The binder covers a surface of ribosome-binding factor A from an Elusimicrobiota bacterium where a helix runs beside the edge of a beta sheet. The helix mixes charged and hydrophobic side chains, while the sheet offers leucines, threonines and exposed backbone.

Target sequence: MISRRLERVNELLLREIANFVLENQPPDTGLLTFTSVKTTDDLMSARVFYSVLGSDAEKTRAAEALNGMKYDLTRSMRRLESLRRIPVLEFVWDETPERAARINELIQRIHTEEPPPPAPRRRKRPEGQ

The binder is a nanobody of 119 residues, with binding loops CDR1, CDR2 and CDR3. Numbering is sequential along each chain.

Starting nanobody: QVKLQESGGGLVQPGGSLRLSCASSVPLSSIFYMGWYRQAPGKQRELVAGIFRNGRTRYADSVKGRFTISRDDAKNTVFLQMNSLTTEDTAVYYCNAYDFLGSRGAQYWGQGTQVTVSS

Co-folded model of the target and the binder:
């Protein structure tokens, strides 16, 4: 069970990390987004889950950029008076099957629940007219 | 929940222009990031352009100088102006939004709009 304090820490970290990346992300790193933050109960470490939409090269550059930003990001967060100490950050590519499946299911449900384009005969009718 | 609806796709000749629109069900000021992705048959979905809440933009190298992303907060709409189109730009174009849900990030996708560049 996650405490309200731990929930607020996770929310703060997620927003601060995402804002920092906006200001400092190098080019050609794809769409780098953060999916969740999970901080340990003692606030000593936090796993920062991220995903990248892009080419394999962009995914590689994103991972390198995140690791390269880690020190500057931690330094930036030390100015946050709501945190007495900054957890050690670990960036984790979001490979969780349940999370990926849920995202894909939402996309598939939207496409499946959309009325199919008028039956294949209807698509051909505009051509025939 | 954020719902996105694209429009403006169609058939255009090489060298032509199209303007895509993405209407949001919620105010754009409440969304951290919006963007456009495209997917050609047999290819992975790839970034085209994005715009952040603070106005900063990003573009794929393949579209820099030809495409412009913009937003109109009064219309809750993000636009993609596509100029100097080539057959390589043929794809389904998807609108995307990213925002925070507590300690989680969430992405939302539109249904897609077809862009076909053909002589």
């Amino acid at each position: 069970m996650i405490s309200r304090r731990l929930e607020r820490v996770n929310e703060l970290l997620l927003r601060e990390i995402a804002n920092f990346v906006l200001e400092n992300q190098p080019p050609d790193t794809g769409l780098l987004t953060f999916t969740s933050v999970k901080t340990t109960d003692d606030l000593m470490s936090a796993r920062v889950f991220y995903s990248v939409l892009g080419s394999d090269a962009e995914k590689t550059r994103a991972a390198e950029a995140l690791n390269g930003m880690k020190y500057d990001l931690t330094r930036s967060m030390r100015r946050l008076e709501s945190l007495r100490r900054i957890p050690v950050l670990e960036f984790v590519w979001d490979e969780t099957p349940e999370r990926a499946a849920r995202i894909n299911e939402l996309i598939q449900r939207i496409h499946t629940e959309e009325p199919p384009p008028p039956a294949p005969r209807r698509r051909k009718r505009p051509e025939g007219q | 929940q954020v719902k996105l609806q694209e429009s403006g796709g169609g058939l255009v000749q090489p060298g032509g222009s199209l303007r895509l629109s993405c209407a949001s069900s919620v105010p754009l000021s409440s969304i951290f990031y919006m963007g456009w992705y495209r997917q050609a048959p047999g290819k992975q979905r790839e970034l085209v352009a994005g715009i952040f809440r603070n106005g900063r933009t990003r573009y794929a190298d393949s579209v820099k100088g030809r495409f412009t992303i913009s937003r109109d907060d009064a219309k809750n709409t993000v636009f993609l102006q596509m100029n100097s189109l080539t057959t390589e730009d043929t794809a389904v174009y998807y609108c995307n939004a990213y925002d925070f849900l507590g300690s989680r990030g969430a992405q939302y996708w539109g249904q897609g709009t077809q862009v076909t560049v053909s002589s």

All structures, and all verdicts on whether binding rises, falls or holds, come from computation rather than measurement. Every swap is made in the nanobody, and each variant is built on and compared with the incumbent, the best design so far.

## Tyr98 and Gly105

Applied together, asparagine in place of Tyr98 and arginine in place of Gly105 are predicted to be highly detrimental to binding. In the incumbent these CDR3 residues hold the target's strand: Tyr98 rests against Thr33 and Phe34 and hydrogen-bonds to the latter's backbone, while Gly105 pairs backbone to backbone with Thr35. The variant has no reliable placement, and either swap could be responsible.

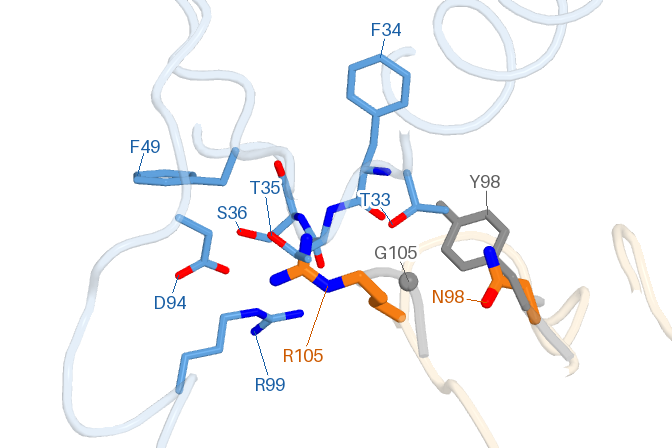
Arginine for Gly105 and asparagine for Tyr98, overlaid on the earlier pose, with old side chains gray, new ones orange and target residues, including Thr33, Phe34 and Thr35, blue. Only one of the repeated predictions is pictured each time, with dashes for its possible hydrogen bonds; some don't hold up in repeat predictions, and the text doesn't count them.

## Arg56 and Gly105

With isoleucine in place of Arg56 and leucine in place of Gly105, the binder is expected to bind far less avidly. Arg56, in CDR2, lies against the target's Leu22 and hydrogen-bonds to its backbone, which an isoleucine side chain cannot do. Leucine adds bulk at the strand pairing. No dependable pose emerges to separate these effects.

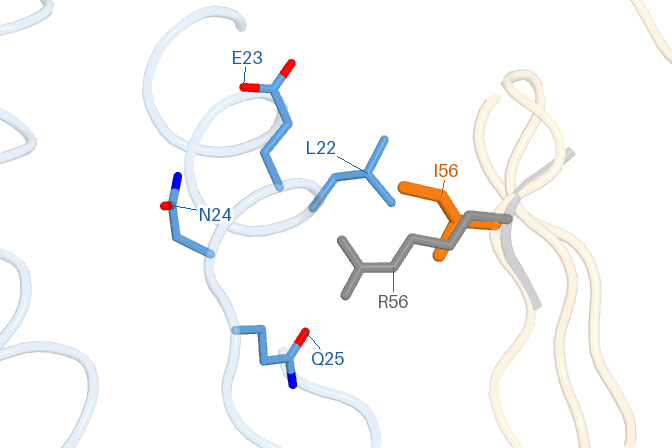
Isoleucine for Arg56, overlaid on the earlier pose near the target's Leu22 and Glu23.

## Ser103

Evaluated with tryptophan in place of Ser103, the binder is expected to bind much more weakly than the incumbent. This CDR3 serine nestles against the target's Asn10 and Glu11 and forms a backbone hydrogen bond with Val37. The double ring may be too large for that niche, although the variant's placement is uncertain.

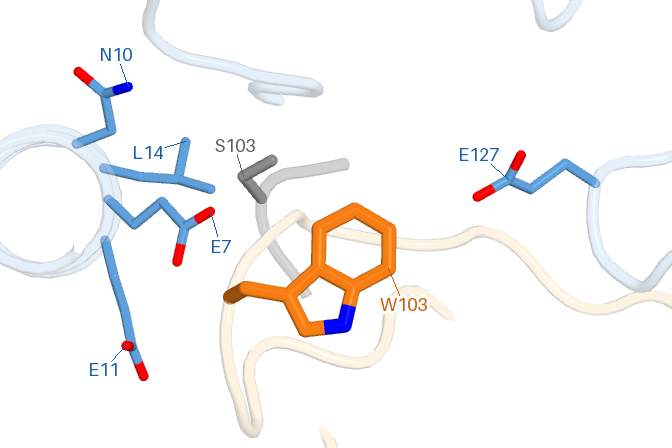
Tryptophan for Ser103 beside the target's Glu7, Asn10 and Glu11.

## Gly102

The predicted consequence of lysine in place of Gly102 is greatly weakened binding. The backbone of this CDR3 glycine hydrogen-bonds to the target's Arg15. Lysine could crowd the site or restrict the loop's shape, but the model settles on no clear arrangement.

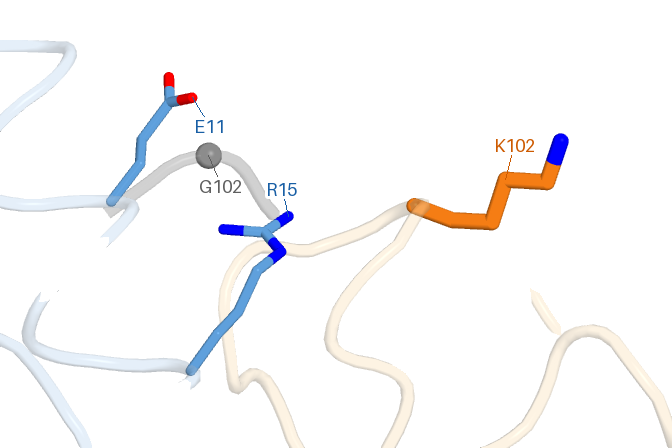
Lysine for Gly102, overlaid on the earlier pose near the target's Glu11 and Arg15.

## Arg58 and Gly102

Tyrosine in place of Arg58, with aspartate in place of Gly102, is predicted to harm binding severely. Arg58, in CDR2, only grazes the target from Gln25 to Thr29. Aspartate might seem a good partner for the target's Arg15, yet no credible complex results. The missing glycine is the likelier cause, though the tyrosine cannot be cleared.

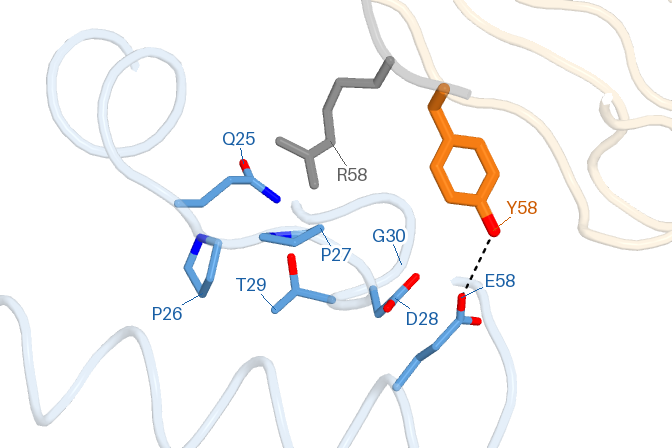
Tyrosine for Arg58 beside the target's Gln25 to Gly30.

## Asn54 and Phe100

With aspartate in place of Asn54 and leucine in place of Phe100, the modelled binding is far less avid. Asn54, in CDR2, touches the target's Leu22, and Phe100, in CDR3, covers Leu14, Arg15 and Ala18. One swap puts charge by a hydrophobic residue and the other removes a flat ring. Either could explain why the pose becomes unreliable.

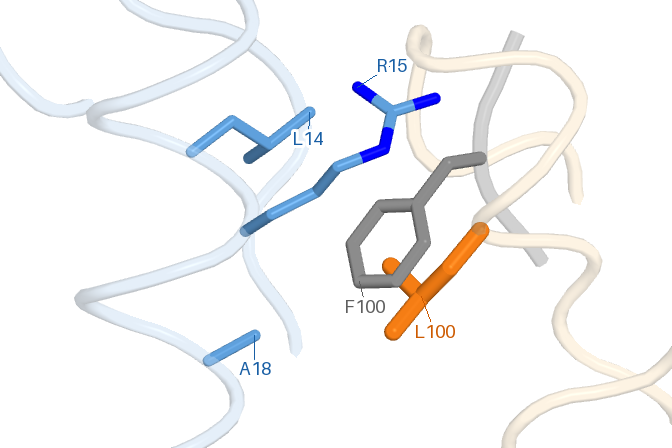
Leucine for Phe100, overlaid on the earlier pose against the target's Leu14, Arg15 and Ala18.

## Tyr98 and Arg104

Evaluated with phenylalanine in place of Tyr98 and lysine in place of Arg104, the binder is predicted to bind more weakly. Lacking the hydroxyl, residue 98 loses its hydrogen bond and barely reaches the target's Phe34. Lysine, like the CDR3 arginine it replaces, only skims Leu14, Thr35 and Ser36.

As the binder shifts, its Leu47 and Phe52 gain contact with the target's Leu31, but the Gly102–Arg15 and Gln107–Thr33 hydrogen bonds go, along with Trp109's contact with Leu53. The hydroxyl is the probable cause, though it is not tested alone.

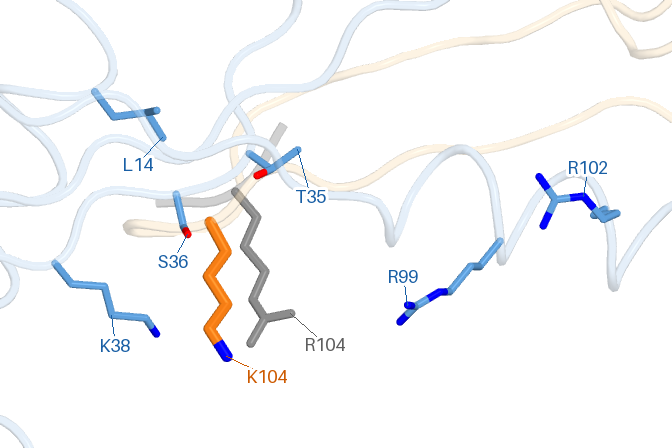
Lysine for Arg104 near the target's Leu14, Thr35 and Ser36.

## Phe32 and Arg56

The computed consequence of valine in place of Phe32 and tryptophan in place of Arg56 is sharply weakened binding. Phe32, in CDR1, leans on the target's Ala18, which valine may be too short to reach. Tryptophan may not reproduce the arginine's hydrogen bond to Leu22. Without a trustworthy pose, neither explanation takes precedence.

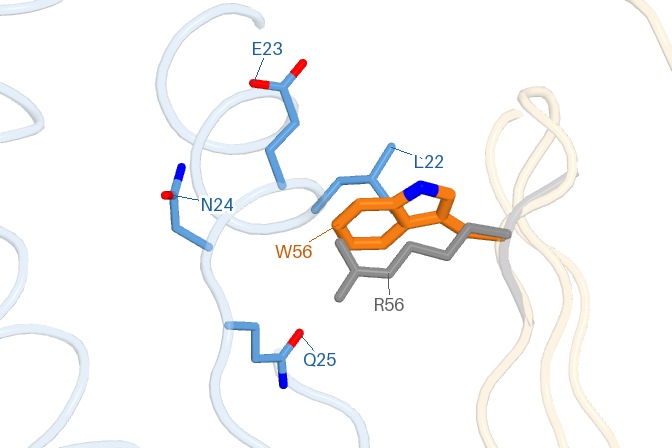
Tryptophan for Arg56, overlaid on the earlier pose near the target's Leu22 to Gln25.

## Asn96

Applied to this binder, histidine in place of Asn96 is predicted to benefit binding, and the variant becomes the incumbent. Both residues, at the base of CDR3, merely brush the target's Leu31. The binder repositions and Gly102 loses its hydrogen bond to the target's Arg15. A ring may suit the neighboring leucine, but the contacts do not explain the gain.

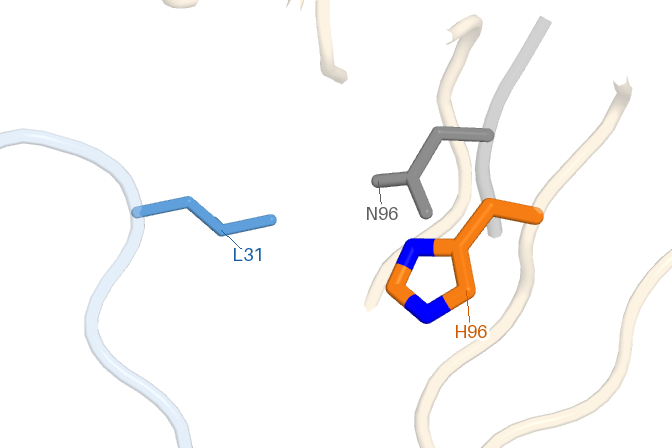
Histidine for Asn96 beside the target's Leu31.

## Gly105

With asparagine in place of Gly105, the binder is expected to bind far less avidly. No well-defined complex replaces the one in which glycine pairs with the target's Thr35. This lone swap suggests that the pairing needs glycine's small size or backbone freedom.

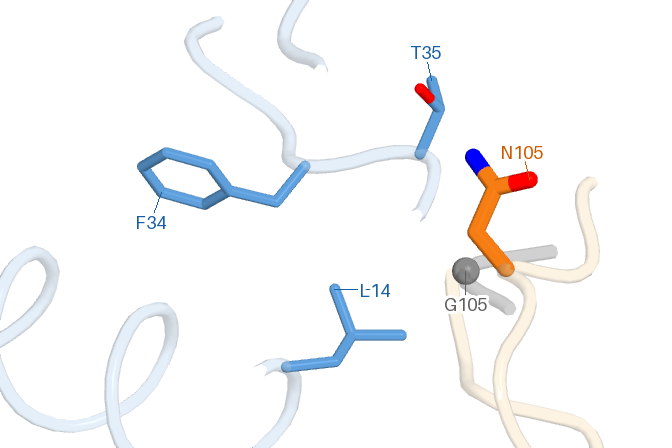
Asparagine for Gly105 near the target's Leu14, Phe34 and Thr35.

## Gly102 again

Evaluated with threonine in place of Gly102, the binder is expected to bind much more weakly, and its position is unresolved. The incumbent's glycine only lightly touches the target's Glu11, Leu14 and Arg15. Positive, negative and neutral replacements have now all fared badly, which points to loop shape or space rather than charge.

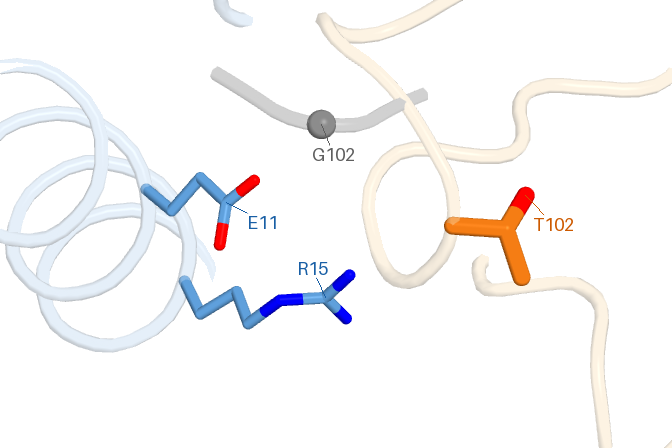
Threonine for Gly102, overlaid on the earlier pose near the target's Glu11 and Arg15.

## Phe100 and Gly105

The predicted consequence of glutamine in place of Phe100 and lysine in place of Gly105 is a large loss of binding. The ring covering the target's Leu14, Arg15 and Ala18 becomes a polar chain, and the glycine opposite Thr35 gains a long one. No reliable pose remains. Losing the glycine may suffice, so glutamine's share is unknown.

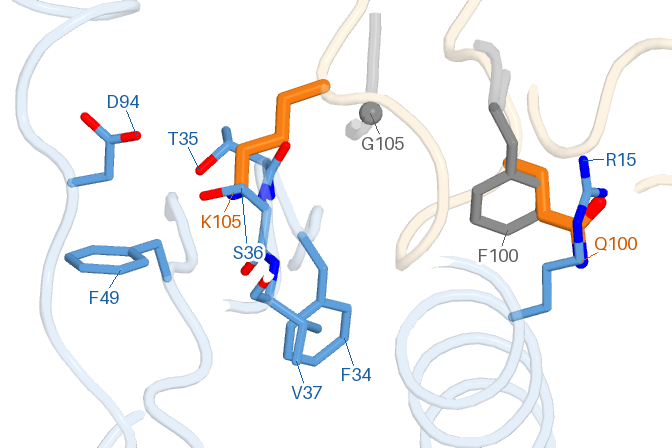
Lysine for Gly105 and glutamine for Phe100, overlaid on the earlier pose near the target's Arg15, Phe34 and Thr35.

## Phe52 and Arg104

Arginine in place of Phe52, with glutamine in place of Arg104, is predicted to help binding, and both swaps join the incumbent. From CDR2, Arg52 keeps the phenylalanine's contact with the target's Leu22 and adds a salt bridge to Glu23. Its hydrocarbon stem and charged tip suit these adjacent residues. Gln104 remains peripheral.

In the adjusted pose, the binder's Arg56 also pairs with Glu23, Tyr33 meets Leu22, and Gly102 regains its bond to Arg15. The salt bridges plausibly explain the gain, but neither swap is isolated.

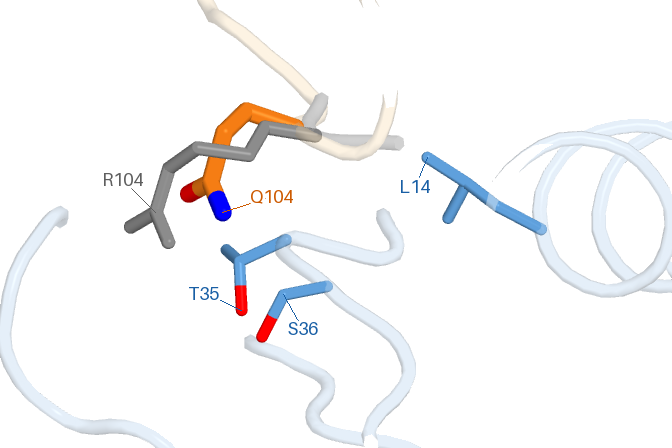
Glutamine for Arg104 near the target's Leu14, Thr35 and Ser36.

## Tyr33 and Asp99

With valine in place of Tyr33 and isoleucine in place of Asp99, the binder is predicted to bind more avidly, and both swaps are carried forward. Residue 33, in CDR1, gives up its contact with the target's Leu22, while residue 99, in CDR3, has no lasting target contact in either form. The contacts leave the improvement unexplained; an effect on the loops' own structure is possible.

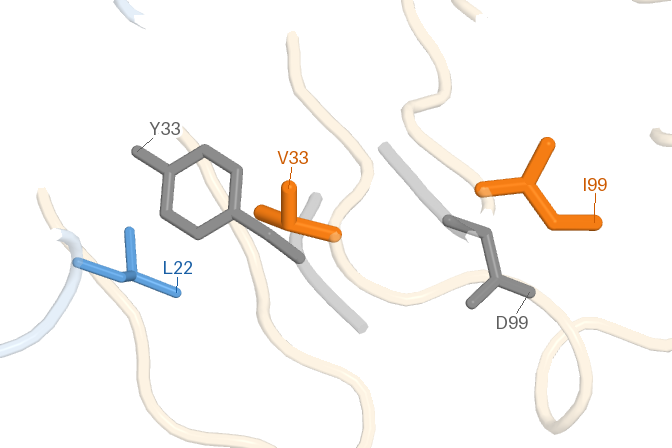
Valine for Tyr33 and isoleucine for Asp99, with the target's Leu22.

## Gly105 again

Evaluated with aspartate in place of Gly105, the binder is predicted to bind far more weakly than the incumbent. Once more, disturbing the partner of the target's Thr35 leaves no convincing pose. Side chains of very different chemistry have shared this result, suggesting that the position accommodates only glycine.

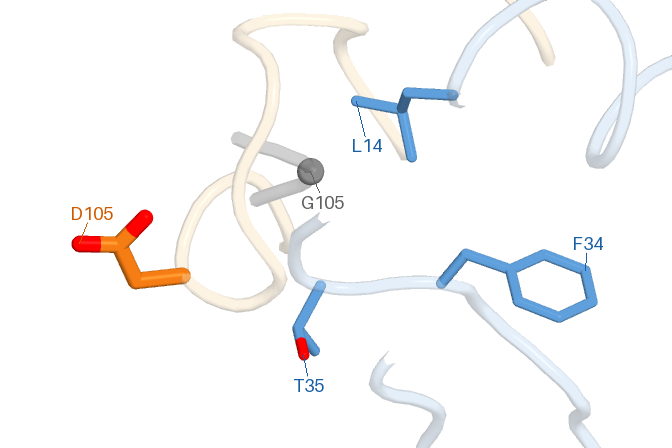
Aspartate for Gly105, overlaid on the earlier pose near the target's Phe34 and Thr35.

## Phe100

The modelled consequence of tryptophan in place of Phe100 is greatly weakened binding. The larger ring still lies on the target's Leu14 and Arg15 but leaves Ala18. The binder moves, losing Gly102's bond to Arg15 and the packing that His96 has by now developed against Leu31. The site appears to need the right ring size as well as aromatic character.

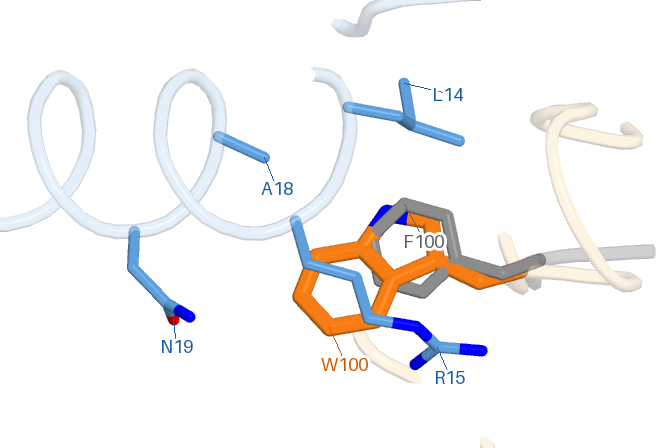
Tryptophan for Phe100 beside the target's Leu14, Arg15 and Ala18.

## His96 and Ser103

Applied together, asparagine in place of His96 and tyrosine in place of Ser103 are predicted to be very detrimental to binding. The pose changes, and residue 96 loses its hold on the target's Leu31. Tyrosine lies against Glu7, Asn10 and Glu11 but lacks the serine's hydrogen bond to Glu7. Either loss could matter, though histidine's earlier advantage implicates the return to asparagine.

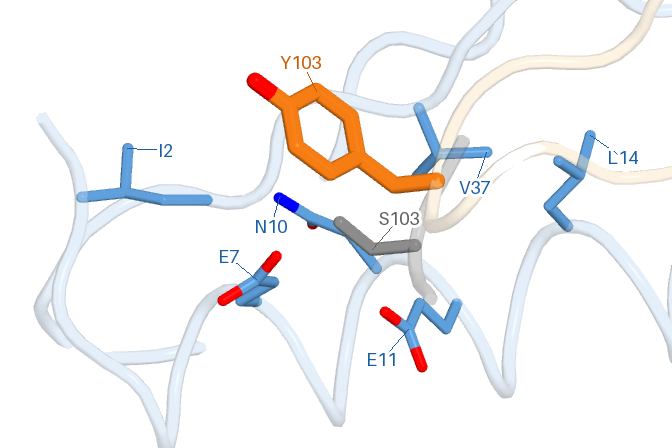
Tyrosine for Ser103 beside the target's Glu7, Asn10 and Glu11.

## Arg53 and Ser103

With serine in place of Arg53 and tyrosine in place of Ser103, the binder is expected to bind about as before, so the incumbent stays. Residue 53, in CDR2, makes no persistent target contact either way. Tyrosine again trades the hydrogen bond to the target's Glu7 for packing, now with a backbone bond to Val37, while Gly102 loses its bond to Arg15. Tyrosine thus seems tolerable, which points further to His96 as the previous variant's costly loss.

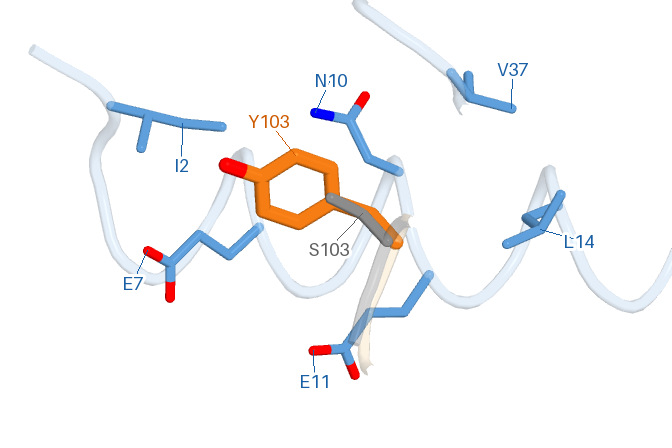
Tyrosine for Ser103 near the target's Glu7, Asn10, Glu11 and Val37.

## What the target asks of a binder

The best design overall carries Val33, Arg52, His96, Ile99 and Gln104. It is predicted to bind far better than the starting nanobody, through a confidently modelled interface.

Final nanobody: QVKLQESGGGLVQPGGSLRLSCASSVPLSSIFVMGWYRQAPGKQRELVAGIRRNGRTRYADSVKGRFTISRDDAKNTVFLQMNSLTTEDTAVYYCHAYIFLGSQGAQYWGQGTQVTVSS

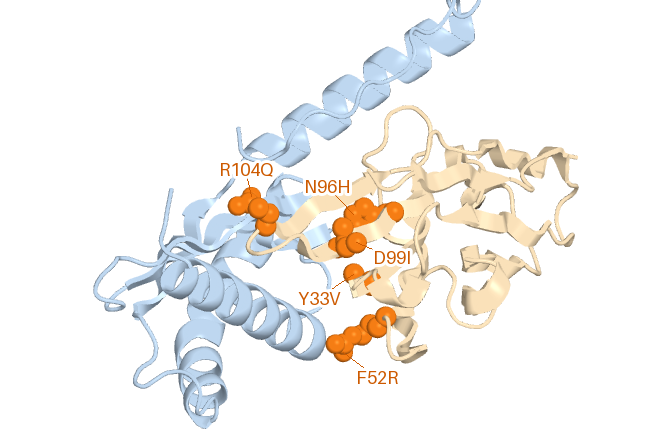
The final complex, with the target pale blue, the binder pale orange and side chains that differ from the start as orange spheres.

Along the target's strand, the predictions favor backbone pairing from the binder's Gly105 to Thr35, and a tyrosine at 98 that can hydrogen-bond to Phe34. The binder's Gln107 bonds to Thr33. Histidine is preferred to asparagine at 96, where it joins framework Tyr37 and Trp109 around the target's Leu31, while Trp109 and Arg45 cover Leu53.

Along the helix, they favor phenylalanine at binder position 100 over Leu14, Arg15 and Ala18, with glycine at 102. The binder's Phe32 covers Ala18, Asn19 and Leu22. Arginine at 52 appears well matched, packing on Leu22, hydrogen-bonding to Asn19 and pairing with Glu23. Serine, and apparently tyrosine, fits at 103, by the target's Glu7, Asn10 and Glu11.

The predictions argue against any side chain at binder positions 102 or 105, against tryptophan at 100 or 103 and, less certainly, against removing the hydroxyl of Tyr98.